# Fitting a minibinder to a putative DNA binding protein

The site on this target, a putative DNA binding protein, poses a mixed chemical problem. Nonpolar side chains from its strands and loops lie among charged residues and polar backbone groups, so a binder has to cover oily surface without leaving the polar neighbours short of partners.

Target sequence: MLNLKEQLKKDQQFGFDFMANRESGKIKDWKDEIVTITNVDLMENVTDKMTGEVKDLIVFTIKEDDNHFYFGGNAITNMFRDFFEKYGKEAIQHLVQNEGLQVEVLGKISKTFKTEYITLEIK

Starting minibinder, 68 residues: EPVYSDSFLRALLGMVGDPEYGGFFLGSLVEILRENPDALRKVKENPNMRERYRRISKDYPELREIIP

Co-folded model of the target and the binder:
């Protein structure tokens, strides 16, 4: 199991370039729009030092806004984790970087939490 | 003694700046800057990184302590 320090060393060579010149944005600002994902990576086992919460977070960019990168919530993170498990992480990353992945940004209401969450529908 | 690239430090600053998820990355940023003088120097001396740092440090006293 990679600890954070080992993951950071690995990522120094490859993993963070698409975030380096961008600021974080809010994917919900694109609700009801079709966008094209151009970079994607999964950050695993990220720990909030204040609360102790540990989670995986998907990060991605879209063609329509070169100035931002986006975190996904649980729905988007689970979707890409499933894609990575089924098809391979590098294969999915290569697809989005070379061809793009067209998605519609959808808002849905969580019955459990009674709040809106954002998911994606592949087009 | 790790070496942190400009790209990595810029990305980390951007992630800490996220209003929803920034807290997941704050501890890593603080640890790196306190323990790595070359990383601290890079953040202080690169105008883009310094401006990002200044903005996020408004919300985090520990960042203001490291670079006032």
């Amino acid at each position: 199991m990679l600890n954070l320090k080992e993951q950071l060393k690995k990522d120094q060579q490859f993993g963070f370039d698409f975030m380096a010149n961008r600021e974080s944005g809010k994917i919900k600002d694109w609700k009801d729009e079709i966008v094209t994902i151009t970079n994607v990576d999964l950050m695993e086992n990220v720990t909030d030092k204040m609360t102790g919460e540990v989670k995986d977070l998907i990060v991605f960019t879209i063609k329509e806004d070169d100035n931002h990168f986006y975190f996904g919530g649980n729905a988007i993170t689970n979707m890409f984790r499933d894609f990575f498990e089924k098809y391979g992480k590098e294969a999915i990353q290569h697809l989005v970087q070379n061809e793009g992945l067209q998605v519609e940004v959808l808002g849905k209401i969580s019955k459990t939490f009674k709040t809106e969450y954002i998911t994606l529908e592949i087009k | 003694e790790p070496v942190y690239s400009d790209s990595f430090l810029r990305a980390l600053l951007g992630m800490v700046g996220d209003p929803e998820y920034g807290g997941f990355f704050l501890g890593s940023l603080v640890e790196i800057l306190r323990e790595n003088p070359d990383a601290l120097r890079k953040v202080k001396e690169n105008p883009n990184m310094r401006e990002r740092y200044r903005r996020i440090s408004k919300d985090y006293p520990e960042l203001r302590e490291i670079i006032p």

Initially, the binder's first two helices and the loop between them meet the nonpolar surface, while its fourth helix reaches the target loop around A20 to E23. Each step edits the template, meaning the best design so far. All structures and outcomes here are computed predictions, with no experimental measurements behind them.

## The nonpolar patch and its neighbouring loop

Step 1 is F25V, and predicted affinity for the target falls sharply relative to the template. Binder F25, in helix 2, rests against target M43, V46, L57 and F71. With valine, the complex cannot be modelled reliably. A short, branched side chain probably cannot span the surface that the ring covers.

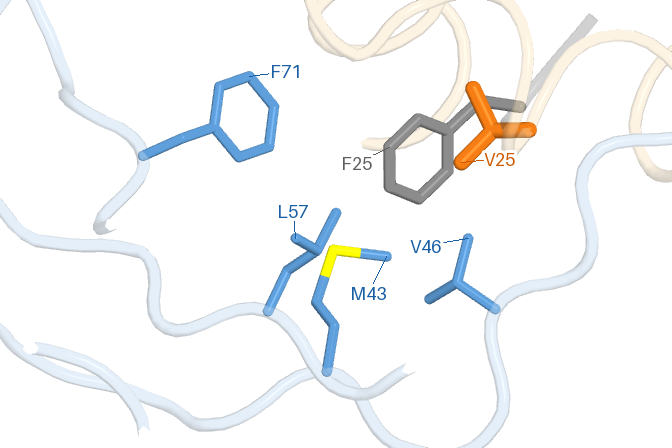
F25V beside target M43, V46, L57 and F71, with the old side chain in gray, the new one in orange and target residues in blue. Each close-up shows one of several predicted models, with close polar atoms joined by dashes; the text counts only contacts that most of the models share.

In step 2, the G14A variant binds more favorably than the template in the computed complex. Binder G14, in helix 1, only grazes target S24 and F69, whereas alanine settles against F69. The methyl group plausibly fills a small gap, and alanine also favors a helix more than glycine does. G14A joins the template.

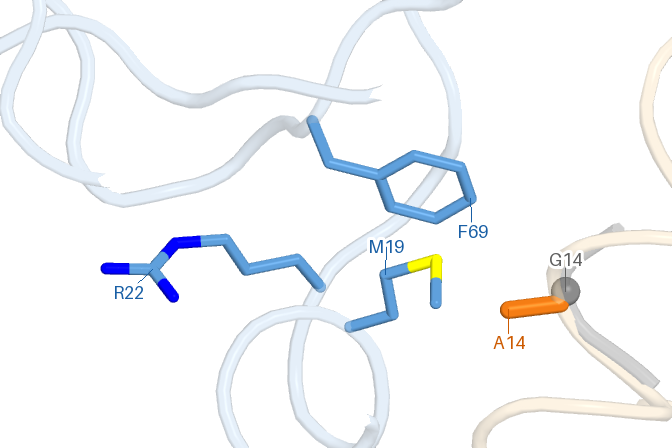
G14A with target M19, R22 and F69.

Step 3, D18H, greatly weakens predicted binding. Binder D18, in the loop after helix 1, hydrogen bonds to target S24 and lies against both S24 and F71. The histidine variant has no dependable placement on the target, which suggests that a bulkier ring cannot stand in for the compact carboxylate.

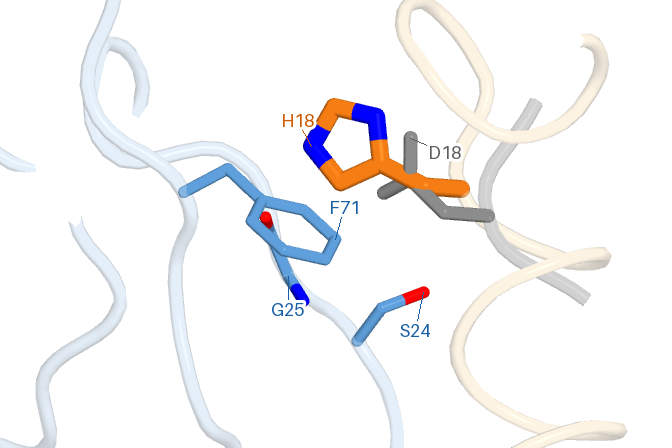
D18H with target S24, G25 and F71.

Step 4, F25E, is predicted to yield a far looser binder. The template's ring touches target V46, L57 and F71, and without it the bound arrangement becomes uncertain. Burying a carboxylate among these nonpolar groups would mean stripping away its water with little in return, a likely source of the loss.

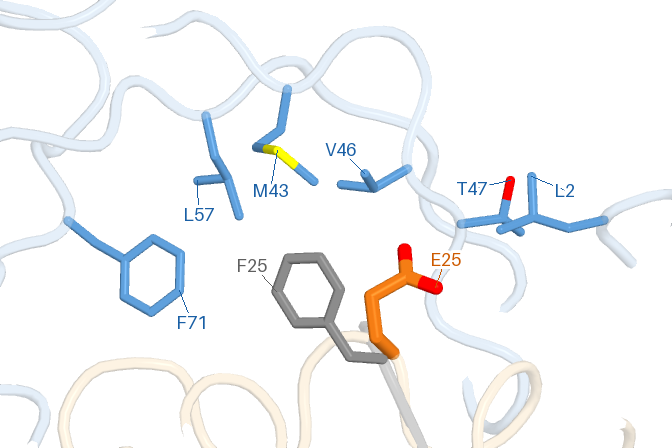
F25E, overlaid on the earlier design's pose, near target M43, V46, L57 and F71.

## The polar rim

For the R55M variant of step 5, predicted affinity stays about level. Binder R55, in helix 4, forms a salt bridge with target E23. Methionine makes no lasting contact, while binder F24 gains one with target L57. The bridge may be worth little, or the new contact may offset its loss. The template keeps R55.

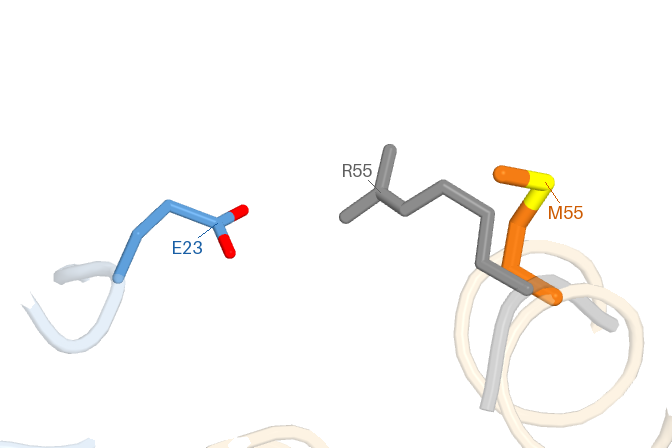
R55M with target E23.

Step 6 combines R10K and E31D, and the modelled variant binds more favorably than the template. In helix 1, lysine keeps arginine's contact with target A20 but drops its hydrogen bond to target N21. In helix 2, the shorter acid trades a contact with target M1 for a salt bridge to target K49. That pairing could explain the gain, but neither edit is tested alone. Both are carried forward.

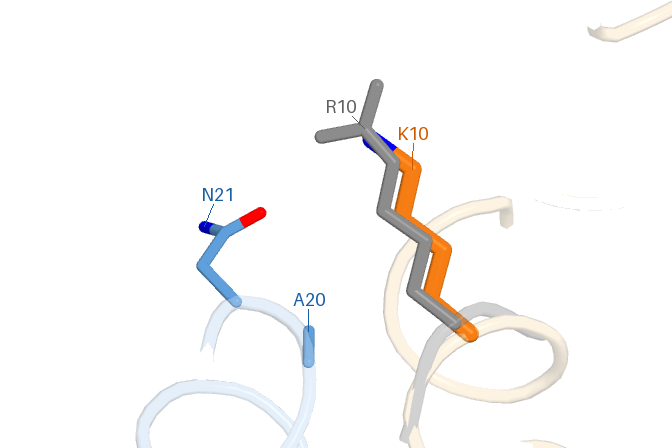
R10K with target A20 and N21.

## The target's strands

Step 7, F25L, severely weakens predicted binding. The ring's contacts with target M43, V46, L57 and F71 give way to a complex with no trustworthy geometry. Leucine is nonpolar and comfortable in a helix, so those traits appear insufficient. Taken with valine and glutamate, it points to a need for phenylalanine's size and flat shape.

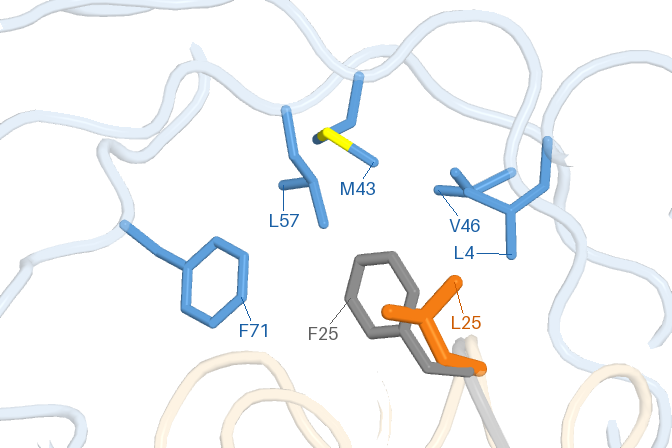
F25L, overlaid on the earlier design's pose, near target M43, V46, L57 and F71.

In step 8, D18E with F24V yields a much looser binder in the prediction. Binder F24, in helix 2, spreads across target V46, T47, D48, E53 and K55, while binder D18 hydrogen bonds to target S24. The variant cannot be placed with confidence. Valine may cover too little surface and glutamate may overreach its partner, but their effects cannot be separated.

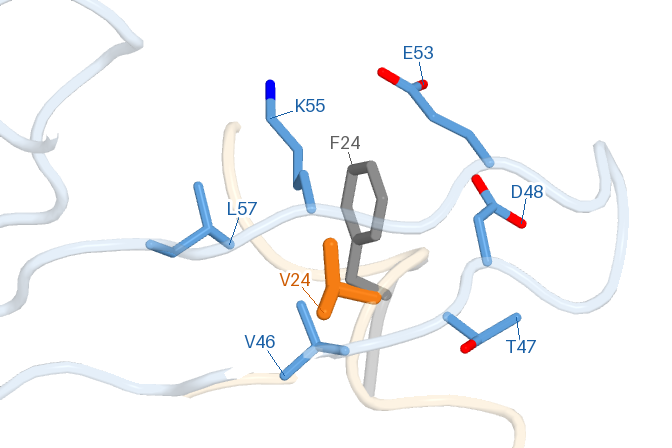
F24V, overlaid on the earlier design's pose, near target V46, T47, D48, E53, K55 and L57.

## Helix 4 and the binder's N-terminal region

For the R52F variant of step 9, computed affinity falls steeply. Binder R52, in helix 4, hydrogen bonds to the backbone of target A20 and R22 and forms a salt bridge with target E23. Phenylalanine merely leans on E23. Having neither charge nor hydrogen bond donors, it probably leaves this polar loop poorly matched.

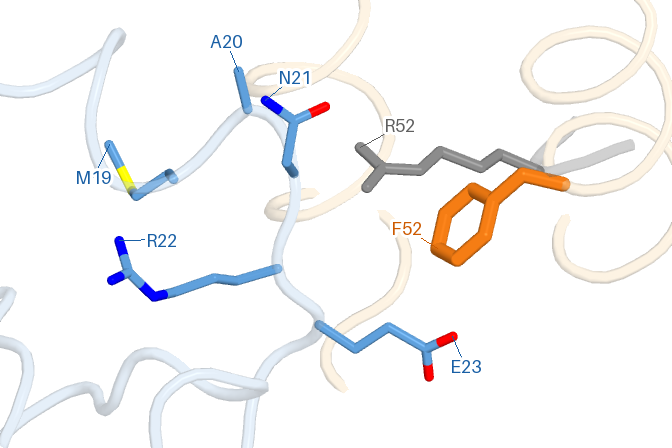
R52F with the target loop from M19 to E23.

Step 10 pairs S5N with R55N, and the modelled variant binds far less favorably than the template. Binder position 5, a loop residue previously without a stable contact, gains a backbone hydrogen bond to target Q12, while position 55 loses its bridge to target E23. Binder M15 also loses contact with target M43, and binder R52 its bond to the target A20 backbone. Since R55M gave up the same bridge at no clear cost, that loss alone is an unlikely explanation.

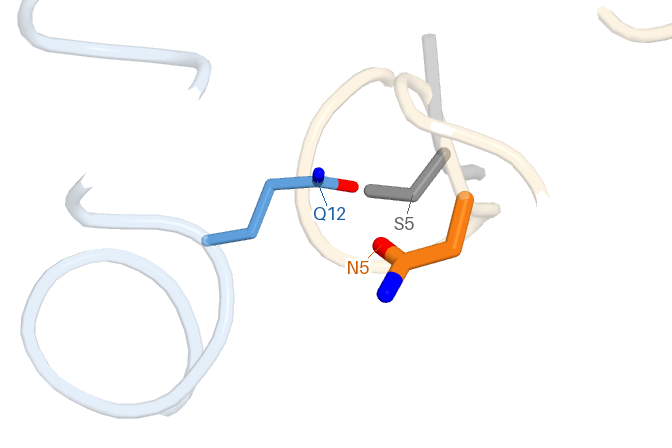
S5N with target Q12.

Step 11, M15F, strongly weakens predicted binding. Binder M15, in helix 1, nestles among target M19, M43, F69 and F71. Phenylalanine keeps the others but loses M43, and binder A11 parts from target M19. A rigid ring may fit badly where a flexible chain can adapt, disturbing its neighbours as well.

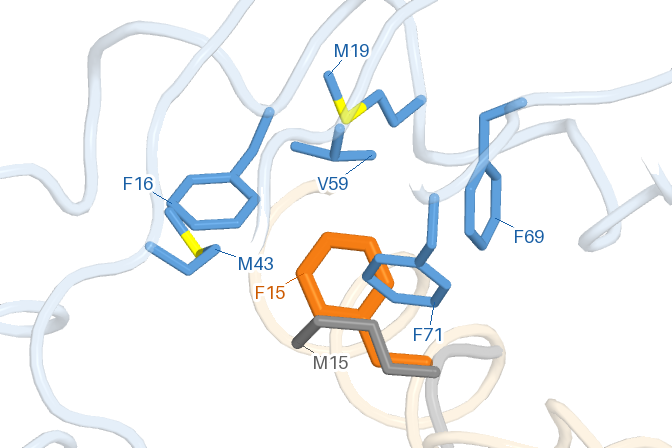
M15F with target F16, M19, M43, V59, F69 and F71.

Step 12, Y4D, is expected to yield a looser binder. Binder Y4, in the N-terminal loop, lies against target K5 and L8, whereas aspartate holds no steady contact. An acid near a lysine might look attractive, but no salt bridge appears to make up for the lost ring surface.

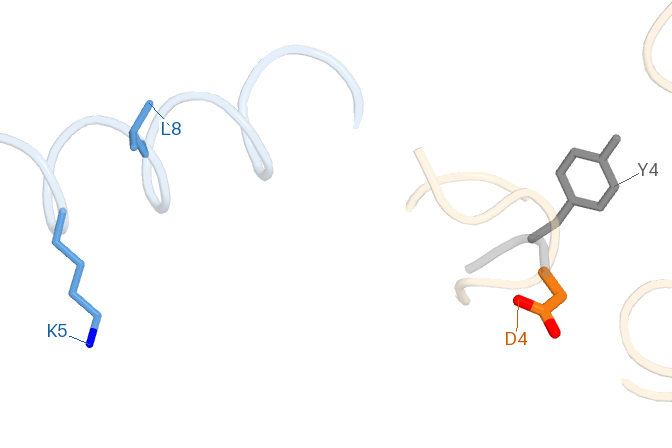
Y4D with target K5 and L8.

## Helices 1 and 2 and their connecting loop

For the M15Q and S28T variant of step 13, predicted affinity falls a long way. The template's M15 touches target M19, M43, F69 and F71, while its S28, in helix 2, only brushes target L4. No reliable complex emerges for the variant. A polar amide in nonpolar surroundings is a reasonable suspect, though threonine may contribute too.

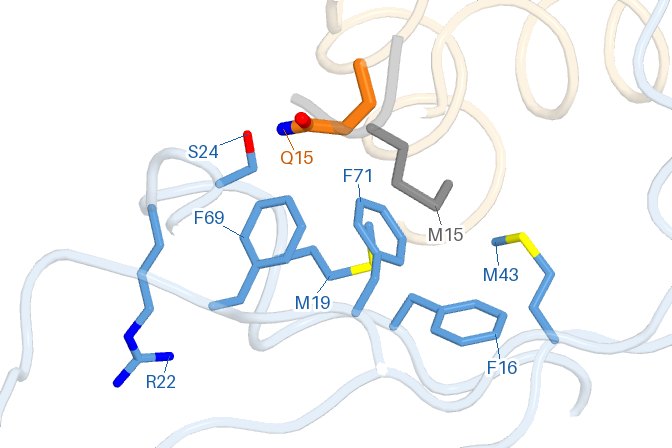
M15Q with target residues including M19, M43, F69 and F71.

Step 14 brings Y21F and I32Y, and in the computed complex the variant binds less favorably than the template. Either ring at binder loop position 21 touches target L57 and F71, and neither residue at position 32, in helix 2, steadily engages the target. Binder R52 loses its bond to the target A20 backbone, but the contacts neither clearly explain the decline nor assign it to one edit.

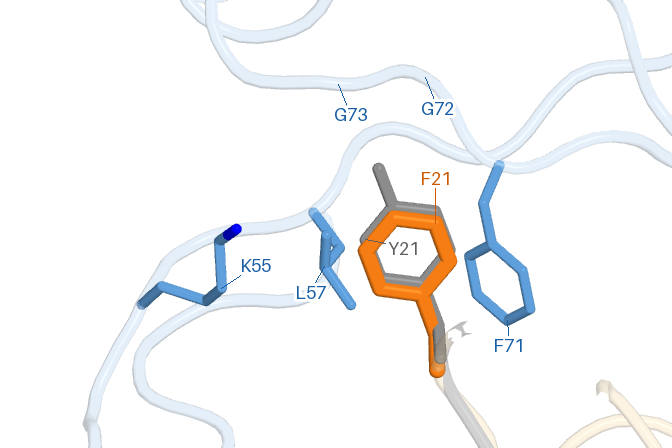
Y21F with target K55, L57, F71, G72 and G73.

Step 15, S7G, weakens predicted binding. Binder S7, in helix 1, hydrogen bonds to target D17, while glycine only skims target F16 and A20. Removing the hydroxyl takes a partner away from the acid, and glycine's flexibility may also loosen the helix.

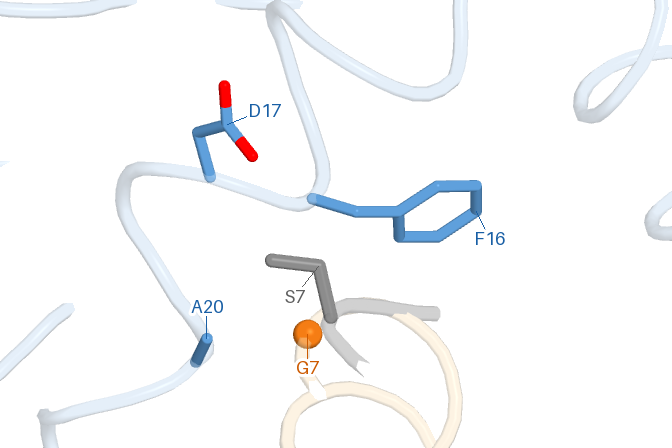
S7G with target F16, D17 and A20.

Step 16, D31N, yields a far looser binder in the model. The salt bridge from binder D31 to target K49 disappears, and asparagine finds no lasting partner. The two side chains are nearly the same size, so the comparison suggests that the negative charge matters here.

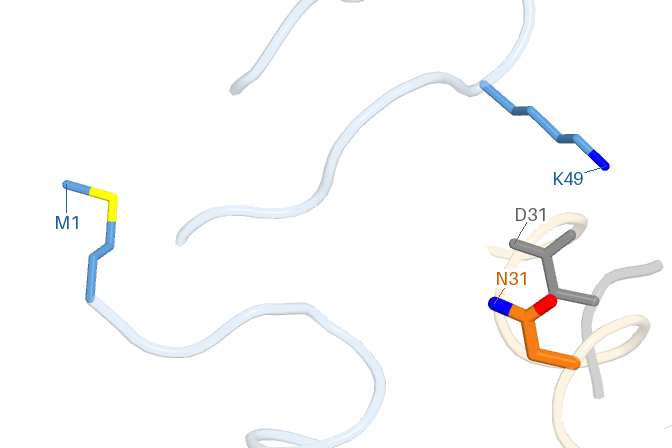
D31N with target M1 and K49.

For the A11S variant of step 17, predicted affinity rises. Binder A11, in helix 1, touches target F16 and M19. Serine gives up F16, keeps M19 and adds a hydrogen bond to the target A20 backbone, while binder R52 loses its own bond to that backbone. A small hydroxyl seems able to satisfy the loop without crowding it. A11S enters the template.

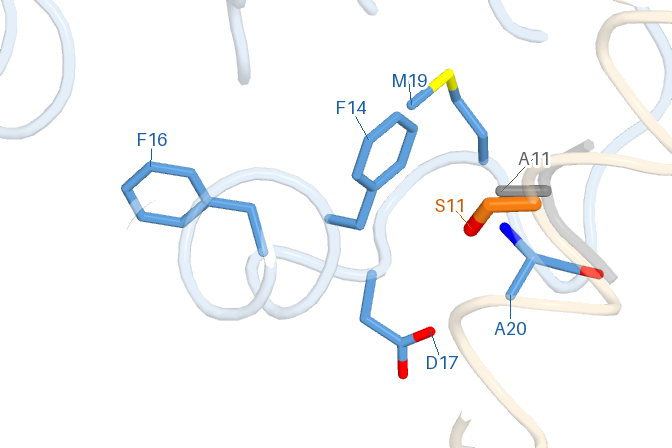
A11S with target F14, F16, D17, M19 and A20.

In step 18, the modelled Y21R variant binds less favorably than the template. Arginine touches target L57 and F71 just as tyrosine does, so the partners alone do not explain the result. A flexible, charged chain may suit these nonpolar residues less well than a ring. The template keeps Y21.

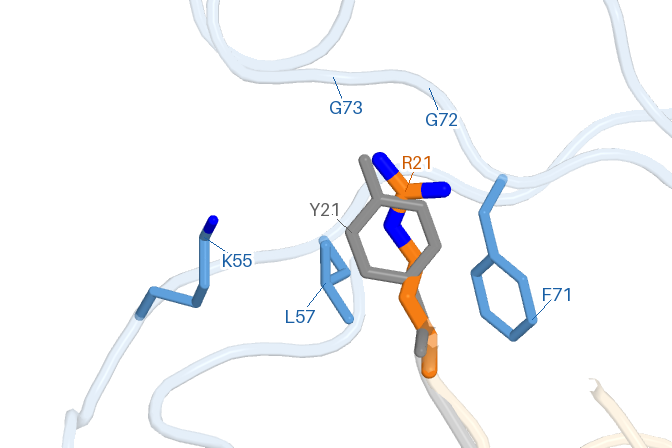
Y21R with target K55, L57, F71, G72 and G73.

## The interface as a whole

The best design carries R10K, A11S, G14A and E31D, and it is predicted to bind far better than the starting design, with a confidently modelled interface.

Final sequence: EPVYSDSFLKSLLAMVGDPEYGGFFLGSLVDILRENPDALRKVKENPNMRERYRRISKDYPELREIIP

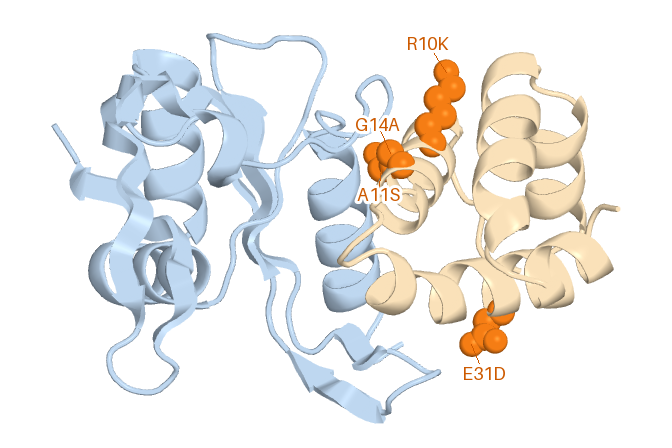
The whole final complex, with the target in pale blue, the binder in pale orange and side chains that differ from the start as orange spheres.

The predictions favor a closely fitted nonpolar centre: phenylalanine at binder position 25 against target M43, V46, L57 and F71, flexible methionine at 15, and alanine at 14 against target F69. The binder's Y21 and F24 extend this surface, although F24 is only tested alongside another edit. Farther out, tyrosine is preferred to aspartate at binder position 4.

Around that centre, they favor specific polar partners: binder S7 for target D17, binder S11 for the target A20 backbone, binder D18 for target S24, binder D31 for target K49, and binder R52 for target E23. Binder position 55 tolerates methionine. What they disfavor in the binder is a smaller or charged residue at 25, a ring at 15, 18 or 52, arginine at 21, glycine at 7, and loss of the negative charge at 31.